Designing a nanobody against a bacterial S23 ribosomal protein

The starting design is a nanobody whose three binding loops rest on a mostly helical face of a bacterial S23 ribosomal protein. All structures and binding outcomes here come from computation, not experiment.

Target: MESYKELMVWQKAIELVVKVYQITKTFPQQERYALTSQIQRAVTSIPANIAEGWGRGSTKEYIHHLKISRGSLMELETHLIVAQRLQYILNLESLKLIQQEIEVIGKMLNKLIISLEKRI

Starting nanobody: QVQLVESGGGSVQAGGSLRLSCAASGRTFSNYLMAWFRQAPGKERENVAVISFGGLLTYYAESVKGRFTISRDNAKNTVYLQMNSLKPEDTAVYYCAAGVALYIRSFRADDVDYWGQGTQVTVSS

This is the structural model for those sequences.
Amino acid sequence: MESYKELMVWQKAIELVVKVYQITKTFPQQERYALTSQIQRAVTSIPANIAEGWGRGSTKEYIHHLKISRGSLMELETHLIVAQRLQYILNLESLKLIQQEIEVIGKMLNKLIISLEKRI
Amino acid sequence: QVQLVESGGGSVQAGGSLRLSCAASGRTFSNYLMAWFRQAPGKERENVAVISFGGLLTYYAESVKGRFTISRDNAKNTVYLQMNSLKPEDTAVYYCAAGVALYIRSFRADDVDYWGQGTQVTVSS
Repeated sequence: MESYKELMVWQKAIELVVKVYQITKTFPQQERYALTSQIQRAVTSIPANIAEGWGRGSTKEYIHHLKISRGSLMELETHLIVAQRLQYILNLESLKLIQQEIEVIGKMLNKLIISLEKRI
Repeated sequence: QVQLVESGGGSVQAGGSLRLSCAASGRTFSNYLMAWFRQAPGKERENVAVISFGGLLTYYAESVKGRFTISRDNAKNTVYLQMNSLKPEDTAVYYCAAGVALYIRSFRADDVDYWGQGTQVTVSS
């Protein structure tokens, strides 16, 4: 029996969460309940909605949650650009790696959504 | 872009061992599923082994289970295929591959974004 944990996009999204939490550790304390909180909410939403959509049991509901995940991925990317422009991100090589992971996750989400849309 | 360069191919007697290496350059290696495919003369290219981003999950073709081991070193941007107990039917050109798929066990040639040039492995009786 398959589990959402076997999905490569879910596994990659979990890795992304960990890396994003690490990069936000150096953000100014005044952002704790502002930009830092928004980034951490967006990134944790990505794997959470993959899992929730999987658990709902209908293809239309699954697609809906995957689109929410894709939206959260774009929200995260936007917040990271803001954080970069504010010079909160000290390790630019880590940011580059995160941006590449966002691209790969987006590709996998699109593949999954397209595959499911063909079934309806 | 990603460039993949295989090495370690050659000739070996049946029962012997070889270790293939694939060095990747360009984009971040750790963002791709890495795989080895092989193609014998007159046959279709077949998936031999796949390894997940961090190395946690692996997949092997039934014909090589227990004999071949795929591994990766993300710090060196290198993927390896350790081939033990080699048989004449393992003779093929071996290709390193990088791509993405929904599940590791469903990784197919159509999912490959980048191919290596191939390295010949010949196993004699």

Residues are numbered sequentially along each chain, not by an antibody scheme, and every swap is on the binder. In CDR1, Asn31 hydrogen-bonds to target Lys12. In CDR2, Phe53 lies against target Met8, Lys12 and Met108. In CDR3, Leu102 pairs its backbone with that of target Met8 and leans on target Lys111 and Leu112. Salt bridges join binder Arg27, Arg105, Asp111 and Asp113 to target Glu103, Glu6, Lys111 and Lys107, respectively.

1. With methionine in place of Leu57 (CDR2) and proline in place of Ala101 (CDR3), the design comes out ahead of the start in the prediction. Leu57 only grazes target Met8 and Gln11, whereas the longer methionine settles against Met8. Proline makes little contact but may stiffen the loop, and binder Val100 trades packing on target Lys111 for a backbone hydrogen bond. This becomes the current lead.

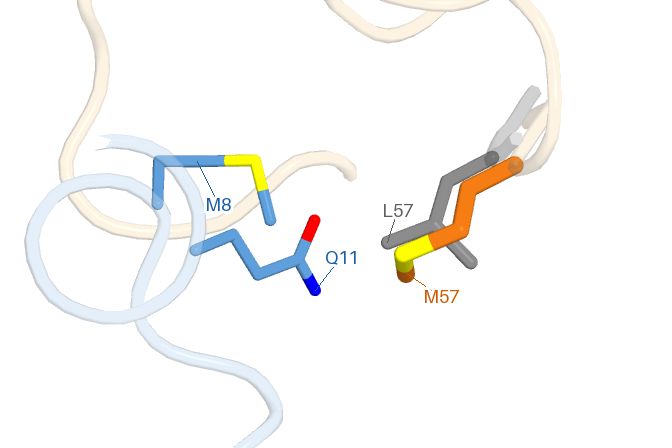
Methionine in place of Leu57 near target Met8 and Gln11, with the old side chain gray, the new one orange and target residues blue. Throughout, dashed lines are the polar contacts of just the one model drawn; the text goes by what most predictions agree on, which may be fewer bonds.

2. Leucine in place of Met57 and lysine in place of Leu102 make predicted affinity fall sharply. No reliable pose emerges, so new contacts cannot explain the drop. Both replaced side chains make nonpolar contacts in the current lead, which stays.

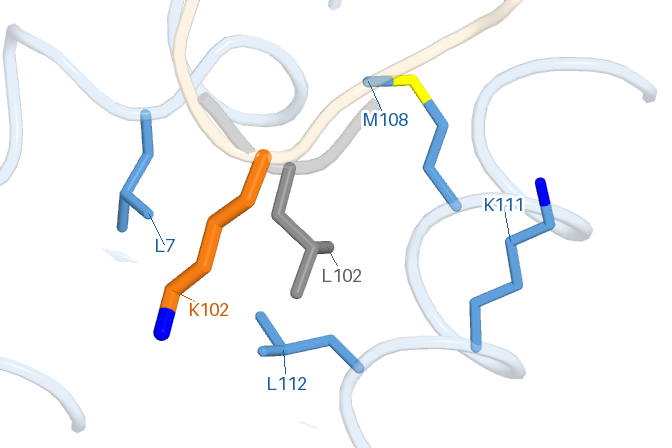
Lysine in place of Leu102, with target Leu7, Met108, Lys111 and Leu112.

3. Leucine in place of Met57, now with arginine in place of Leu102, underperforms in silico. Leu57 again only brushes target Met8. Arginine keeps the backbone pairing, lies along target Leu7 and Leu112 and hydrogen-bonds to Ser115, but binder Val100 and Asp111 lose their bonds to target Lys111. A positive charge may be unwelcome so near that lysine.

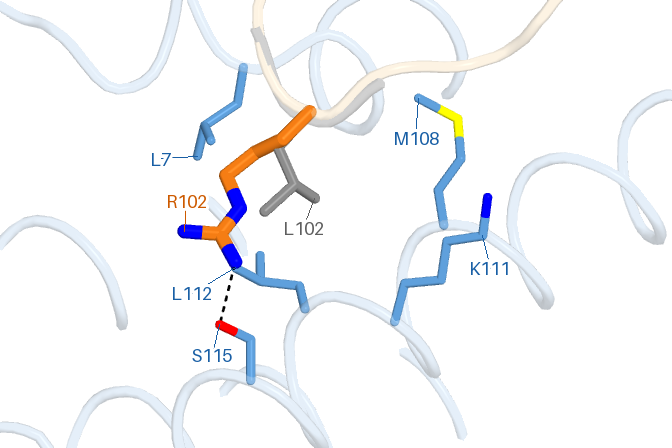
Arginine in place of Leu102, with target Leu7, Lys111, Leu112 and Ser115.

4. Glutamine in place of Arg27 (CDR1) and valine in place of Ile104 (CDR3) give a design predicted to bind more weakly. Arg27 only skims target Gln100 in the current lead, and glutamine finds no lasting partner. Valine sits closer against target Met8, while binder Asn31 leaves target Glu101. These small changes do not clearly explain the result.

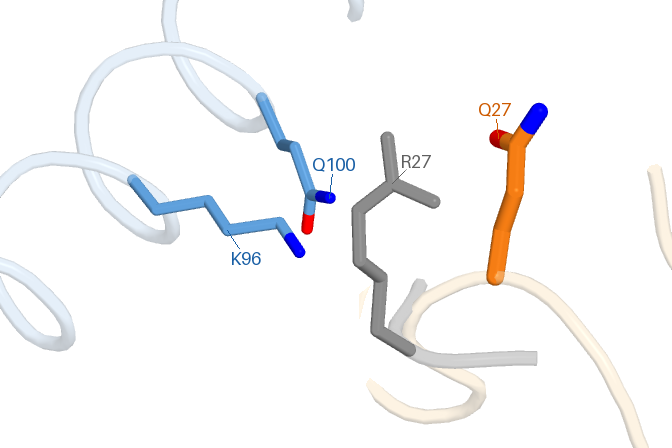
Glutamine in place of Arg27, with target Lys96 and Gln100.

5. With leucine in place of Phe53 and leucine in place of Val100, the design comes out far behind in the prediction. The binder shifts: both positions leave target Met108, and both leucines gather on target Met8 and Lys12. Binder Asn31 rearranges its hydrogen bonds and loses target Val104. The aromatic ring may help hold the pose, though the swaps cannot be separated.

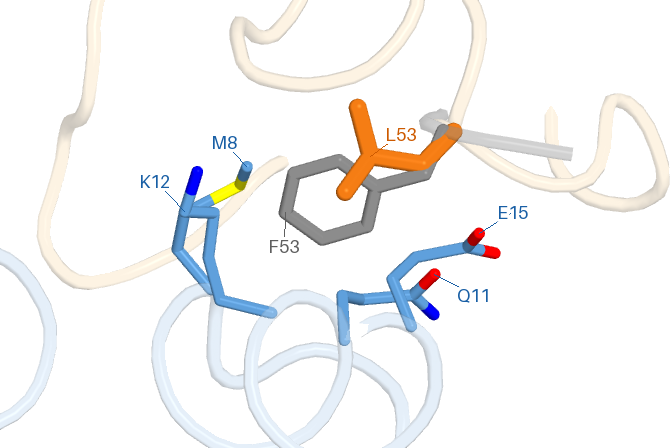
Leucine in place of Phe53, with the old binder laid onto the new pose, near target Met8, Gln11, Lys12 and Glu15.

6. Leucine in place of Val100 and leucine in place of Pro101 are predicted to make binding much worse. In the current lead, valine rests on target Met108 and proline lightly touches the surface. The new design has no dependable pose, so it is only a guess that two bulkier neighbours, without proline's rigidity, unsettle CDR3.

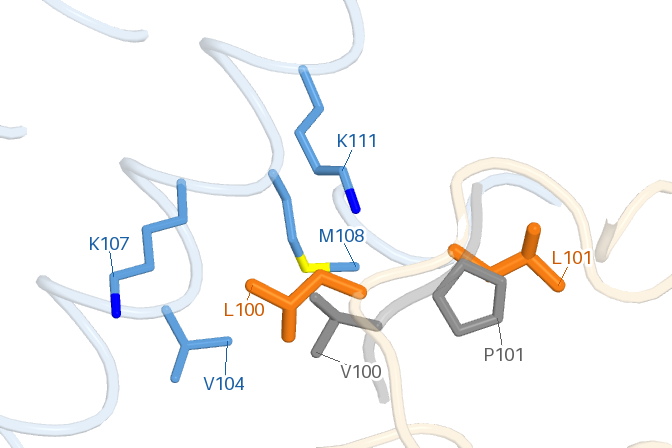
Leucines in place of Val100 and Pro101, with target Val104, Lys107, Met108 and Lys111.

7. With leucine in place of Asn31 and asparagine in place of Gly54 (CDR2), predicted affinity rises greatly. Leucine gives up asparagine's side-chain hydrogen bond to target Lys12 but bonds to it through the backbone, and it covers target Gln100, Glu101 and Val104. Valine and the carbon stems of those polar residues plausibly suit a nonpolar partner. Asn54 hydrogen-bonds to target Glu15 where glycine has no steady contact, and binder Phe53 moves from the target's two methionines toward Gln11 and Glu15. Both swaps enter the current lead.

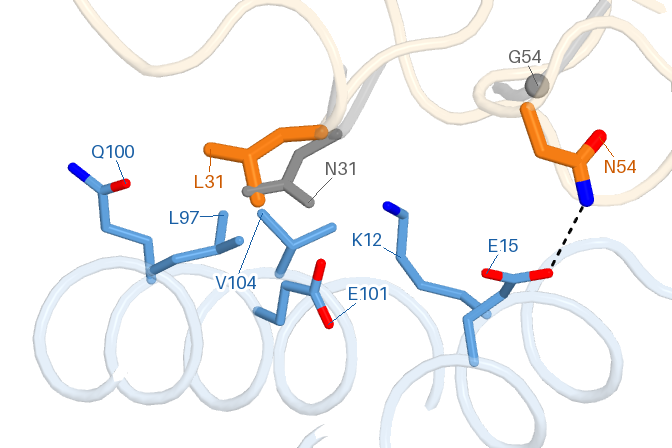
Leucine in place of Asn31 and asparagine in place of Gly54, with target Lys12, Glu15, Gln100, Glu101 and Val104.

8. Asparagine in place of Leu31, together with proline in place of Leu102, underperforms badly in silico. Asn31 bonds to target Lys12 but leaves Gln100 and Glu101. Proline keeps the backbone bond to target Met8 yet no longer reaches Lys111 or Leu112. Thinner packing at both sites is the likely cost.

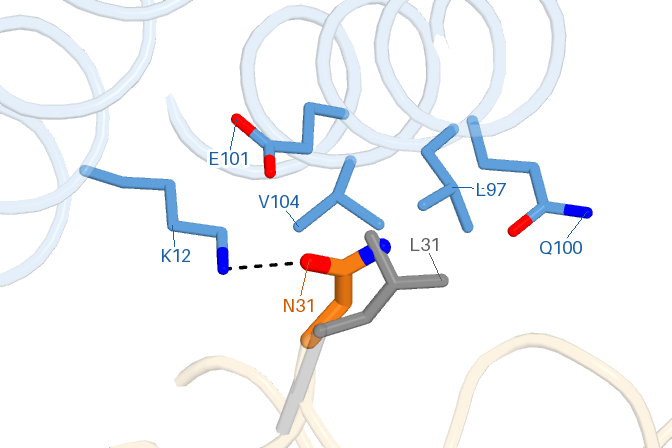
Asparagine in place of Leu31, with target Lys12, Gln100, Glu101 and Val104.

9. With asparagine in place of Leu31 and glutamate in place of Asp113 (CDR3), the design is predicted to bind worse. Glutamate preserves the salt bridge to target Lys107. Asn31 again loses target Gln100 and Glu101, and binder Phe53 slides back to the methionines, which suggests that position 31 matters more here.

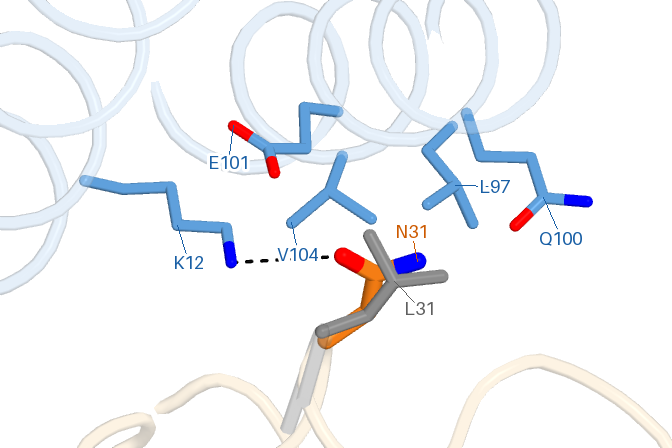
Asparagine in place of Leu31, near target Lys12, Leu97 and Val104.

10. Tyrosine in place of Phe53 and glutamate in place of Asn54 send predicted affinity steeply down. Of the ring's target partners Gln11, Lys12 and Glu15, only Lys12 remains. Glutamate loses the hydrogen bond to target Glu15, probably because it lacks asparagine's donor group and brings a like charge.

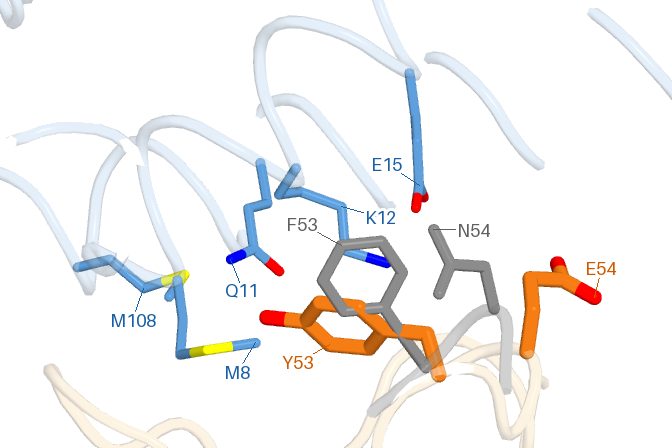
Tyrosine in place of Phe53 and glutamate in place of Asn54, with target Gln11, Lys12 and Glu15.

11. With asparagine in place of Phe53 and serine in place of Val100, the design comes out behind in the prediction. Asn53 hydrogen-bonds to target Glu15 but gives up the ring's packing. Serine keeps target Met108 and the backbone bond to Lys111 while losing Val104 and Lys107. One new hydrogen bond apparently cannot repay the lost surface.

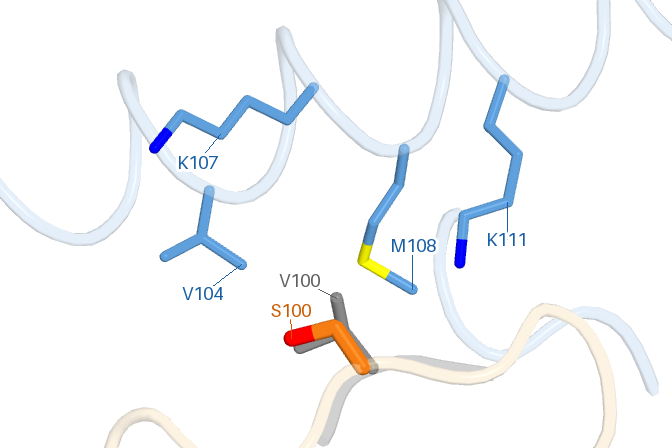
Serine in place of Val100, with target Val104, Lys107, Met108 and Lys111.

12. Asparagine in place of Leu102 and lysine in place of Arg105 (CDR3) leave predicted binding about level. Asparagine keeps target Met8 and Leu112, and exchanges packing on Lys111 for a hydrogen bond to the Met108 backbone. Lysine loses arginine's salt bridge to target Glu6. Gain and loss may cancel, and the current lead stands.

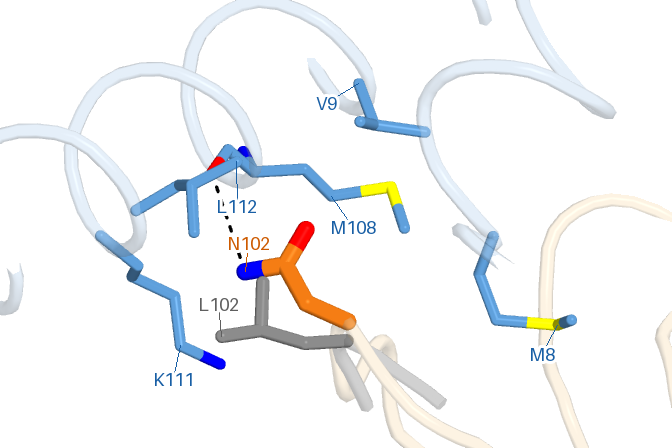
Asparagine in place of Leu102, with target Met8, Met108, Lys111 and Leu112.

13. Lysine in place of Ser30 (CDR1) and leucine in place of Phe53 give a design predicted to bind far more weakly. Serine's faint contact with target Lys12 and Leu97 disappears, and leucine scarcely reaches target Lys12 and Glu15. Binder Asn54 loses its hydrogen bond, while Arg27 leaves target Glu103 for the like-charged Lys96. Leucine may be a poor substitute for a flat ring.

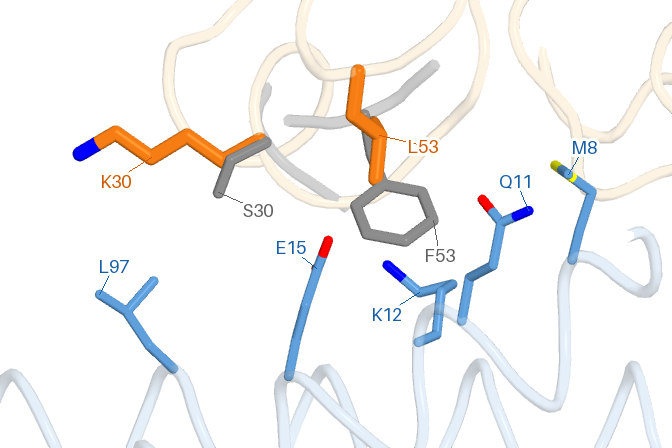
Leucine in place of Phe53 and lysine in place of Ser30, with target Lys12, Glu15 and Leu97.

14. With histidine in place of Phe53 and leucine in place of Val100, the design outperforms the current lead in silico and replaces it. Histidine keeps a ring against target Lys12 and Glu15 and adds a hydrogen bond to Glu15, seemingly combining what phenylalanine and asparagine each offer. Leucine holds target Val104, Met108 and the backbone bond to Lys111, though not Lys107. Binder Arg27, Thr28 and Met57 each lose a contact. Leu100 also appears in designs 5 and 6, so its value may depend on its neighbours.

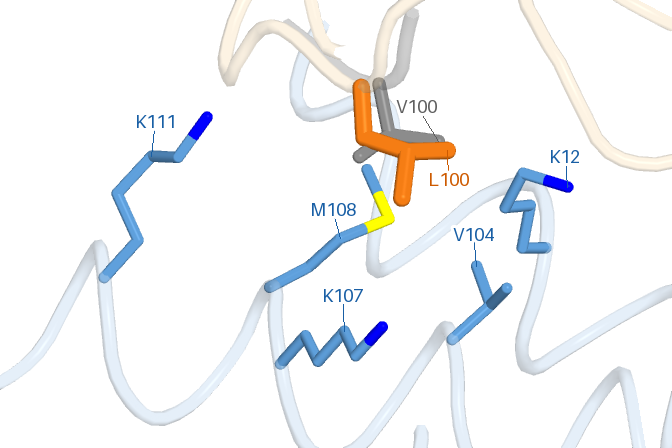
Leucine in place of Val100, with target Val104, Lys107, Met108 and Lys111.

15. With phenylalanine in place of Leu31 and lysine in place of Leu102, predicted affinity falls. Phenylalanine reproduces leucine's contacts. Lysine keeps the backbone pairing and lies on target Leu7 and Leu112, but it leaves Lys111 and approaches Arg119, where repulsion is a plausible cost.

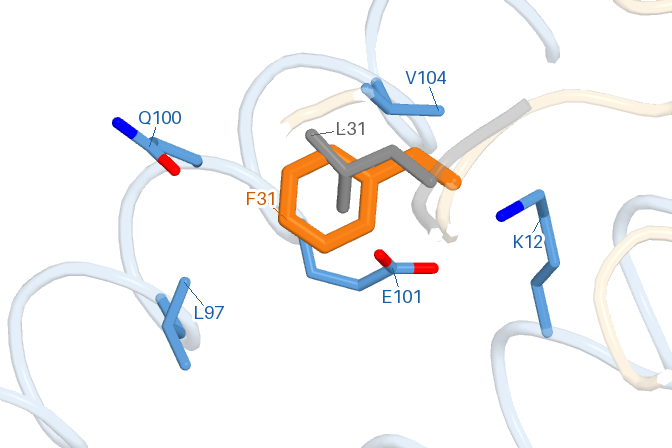
Phenylalanine in place of Leu31, with target Lys12, Gln100, Glu101 and Val104.

Design 14 is the best overall and is predicted to bind far more tightly than the start, in a confidently modelled pose. It carries Leu31, His53, Asn54, Met57, Leu100 and Pro101.

Final nanobody: QVQLVESGGGSVQAGGSLRLSCAASGRTFSLYLMAWFRQAPGKERENVAVISHNGLMTYYAESVKGRFTISRDNAKNTVYLQMNSLKPEDTAVYYCAAGLPLYIRSFRADDVDYWGQGTQVTVSS

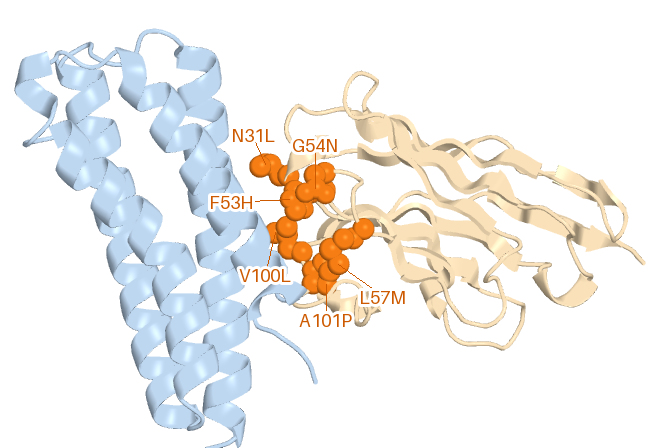
The final complex, with the target pale blue, the binder pale orange and side chains that differ from the start as orange spheres.

Since the swaps come in pairs, lessons about single positions are inferences. The predictions favor leucine at binder position 31, over target Gln100, Glu101 and Val104, and a nonpolar side chain at 100, against target Val104 and Met108. Beside target Lys12 and Glu15 they favor a ring at 53, ideally histidine, and a neutral hydrogen-bond donor at 54. Binder position 102 pairs its backbone with target Met8 and suits leucine, with asparagine apparently tolerated. Around this core, the best design keeps binder Leu33 on target Met8, Tyr103 and Arg105 on target Glu2 and Glu6, and Asp111 on target Lys111. The predictions argue against a positive charge or proline at 102, an acid at 54, leucine at 53, and small polar side chains that give up packing at 31, 53 or 100.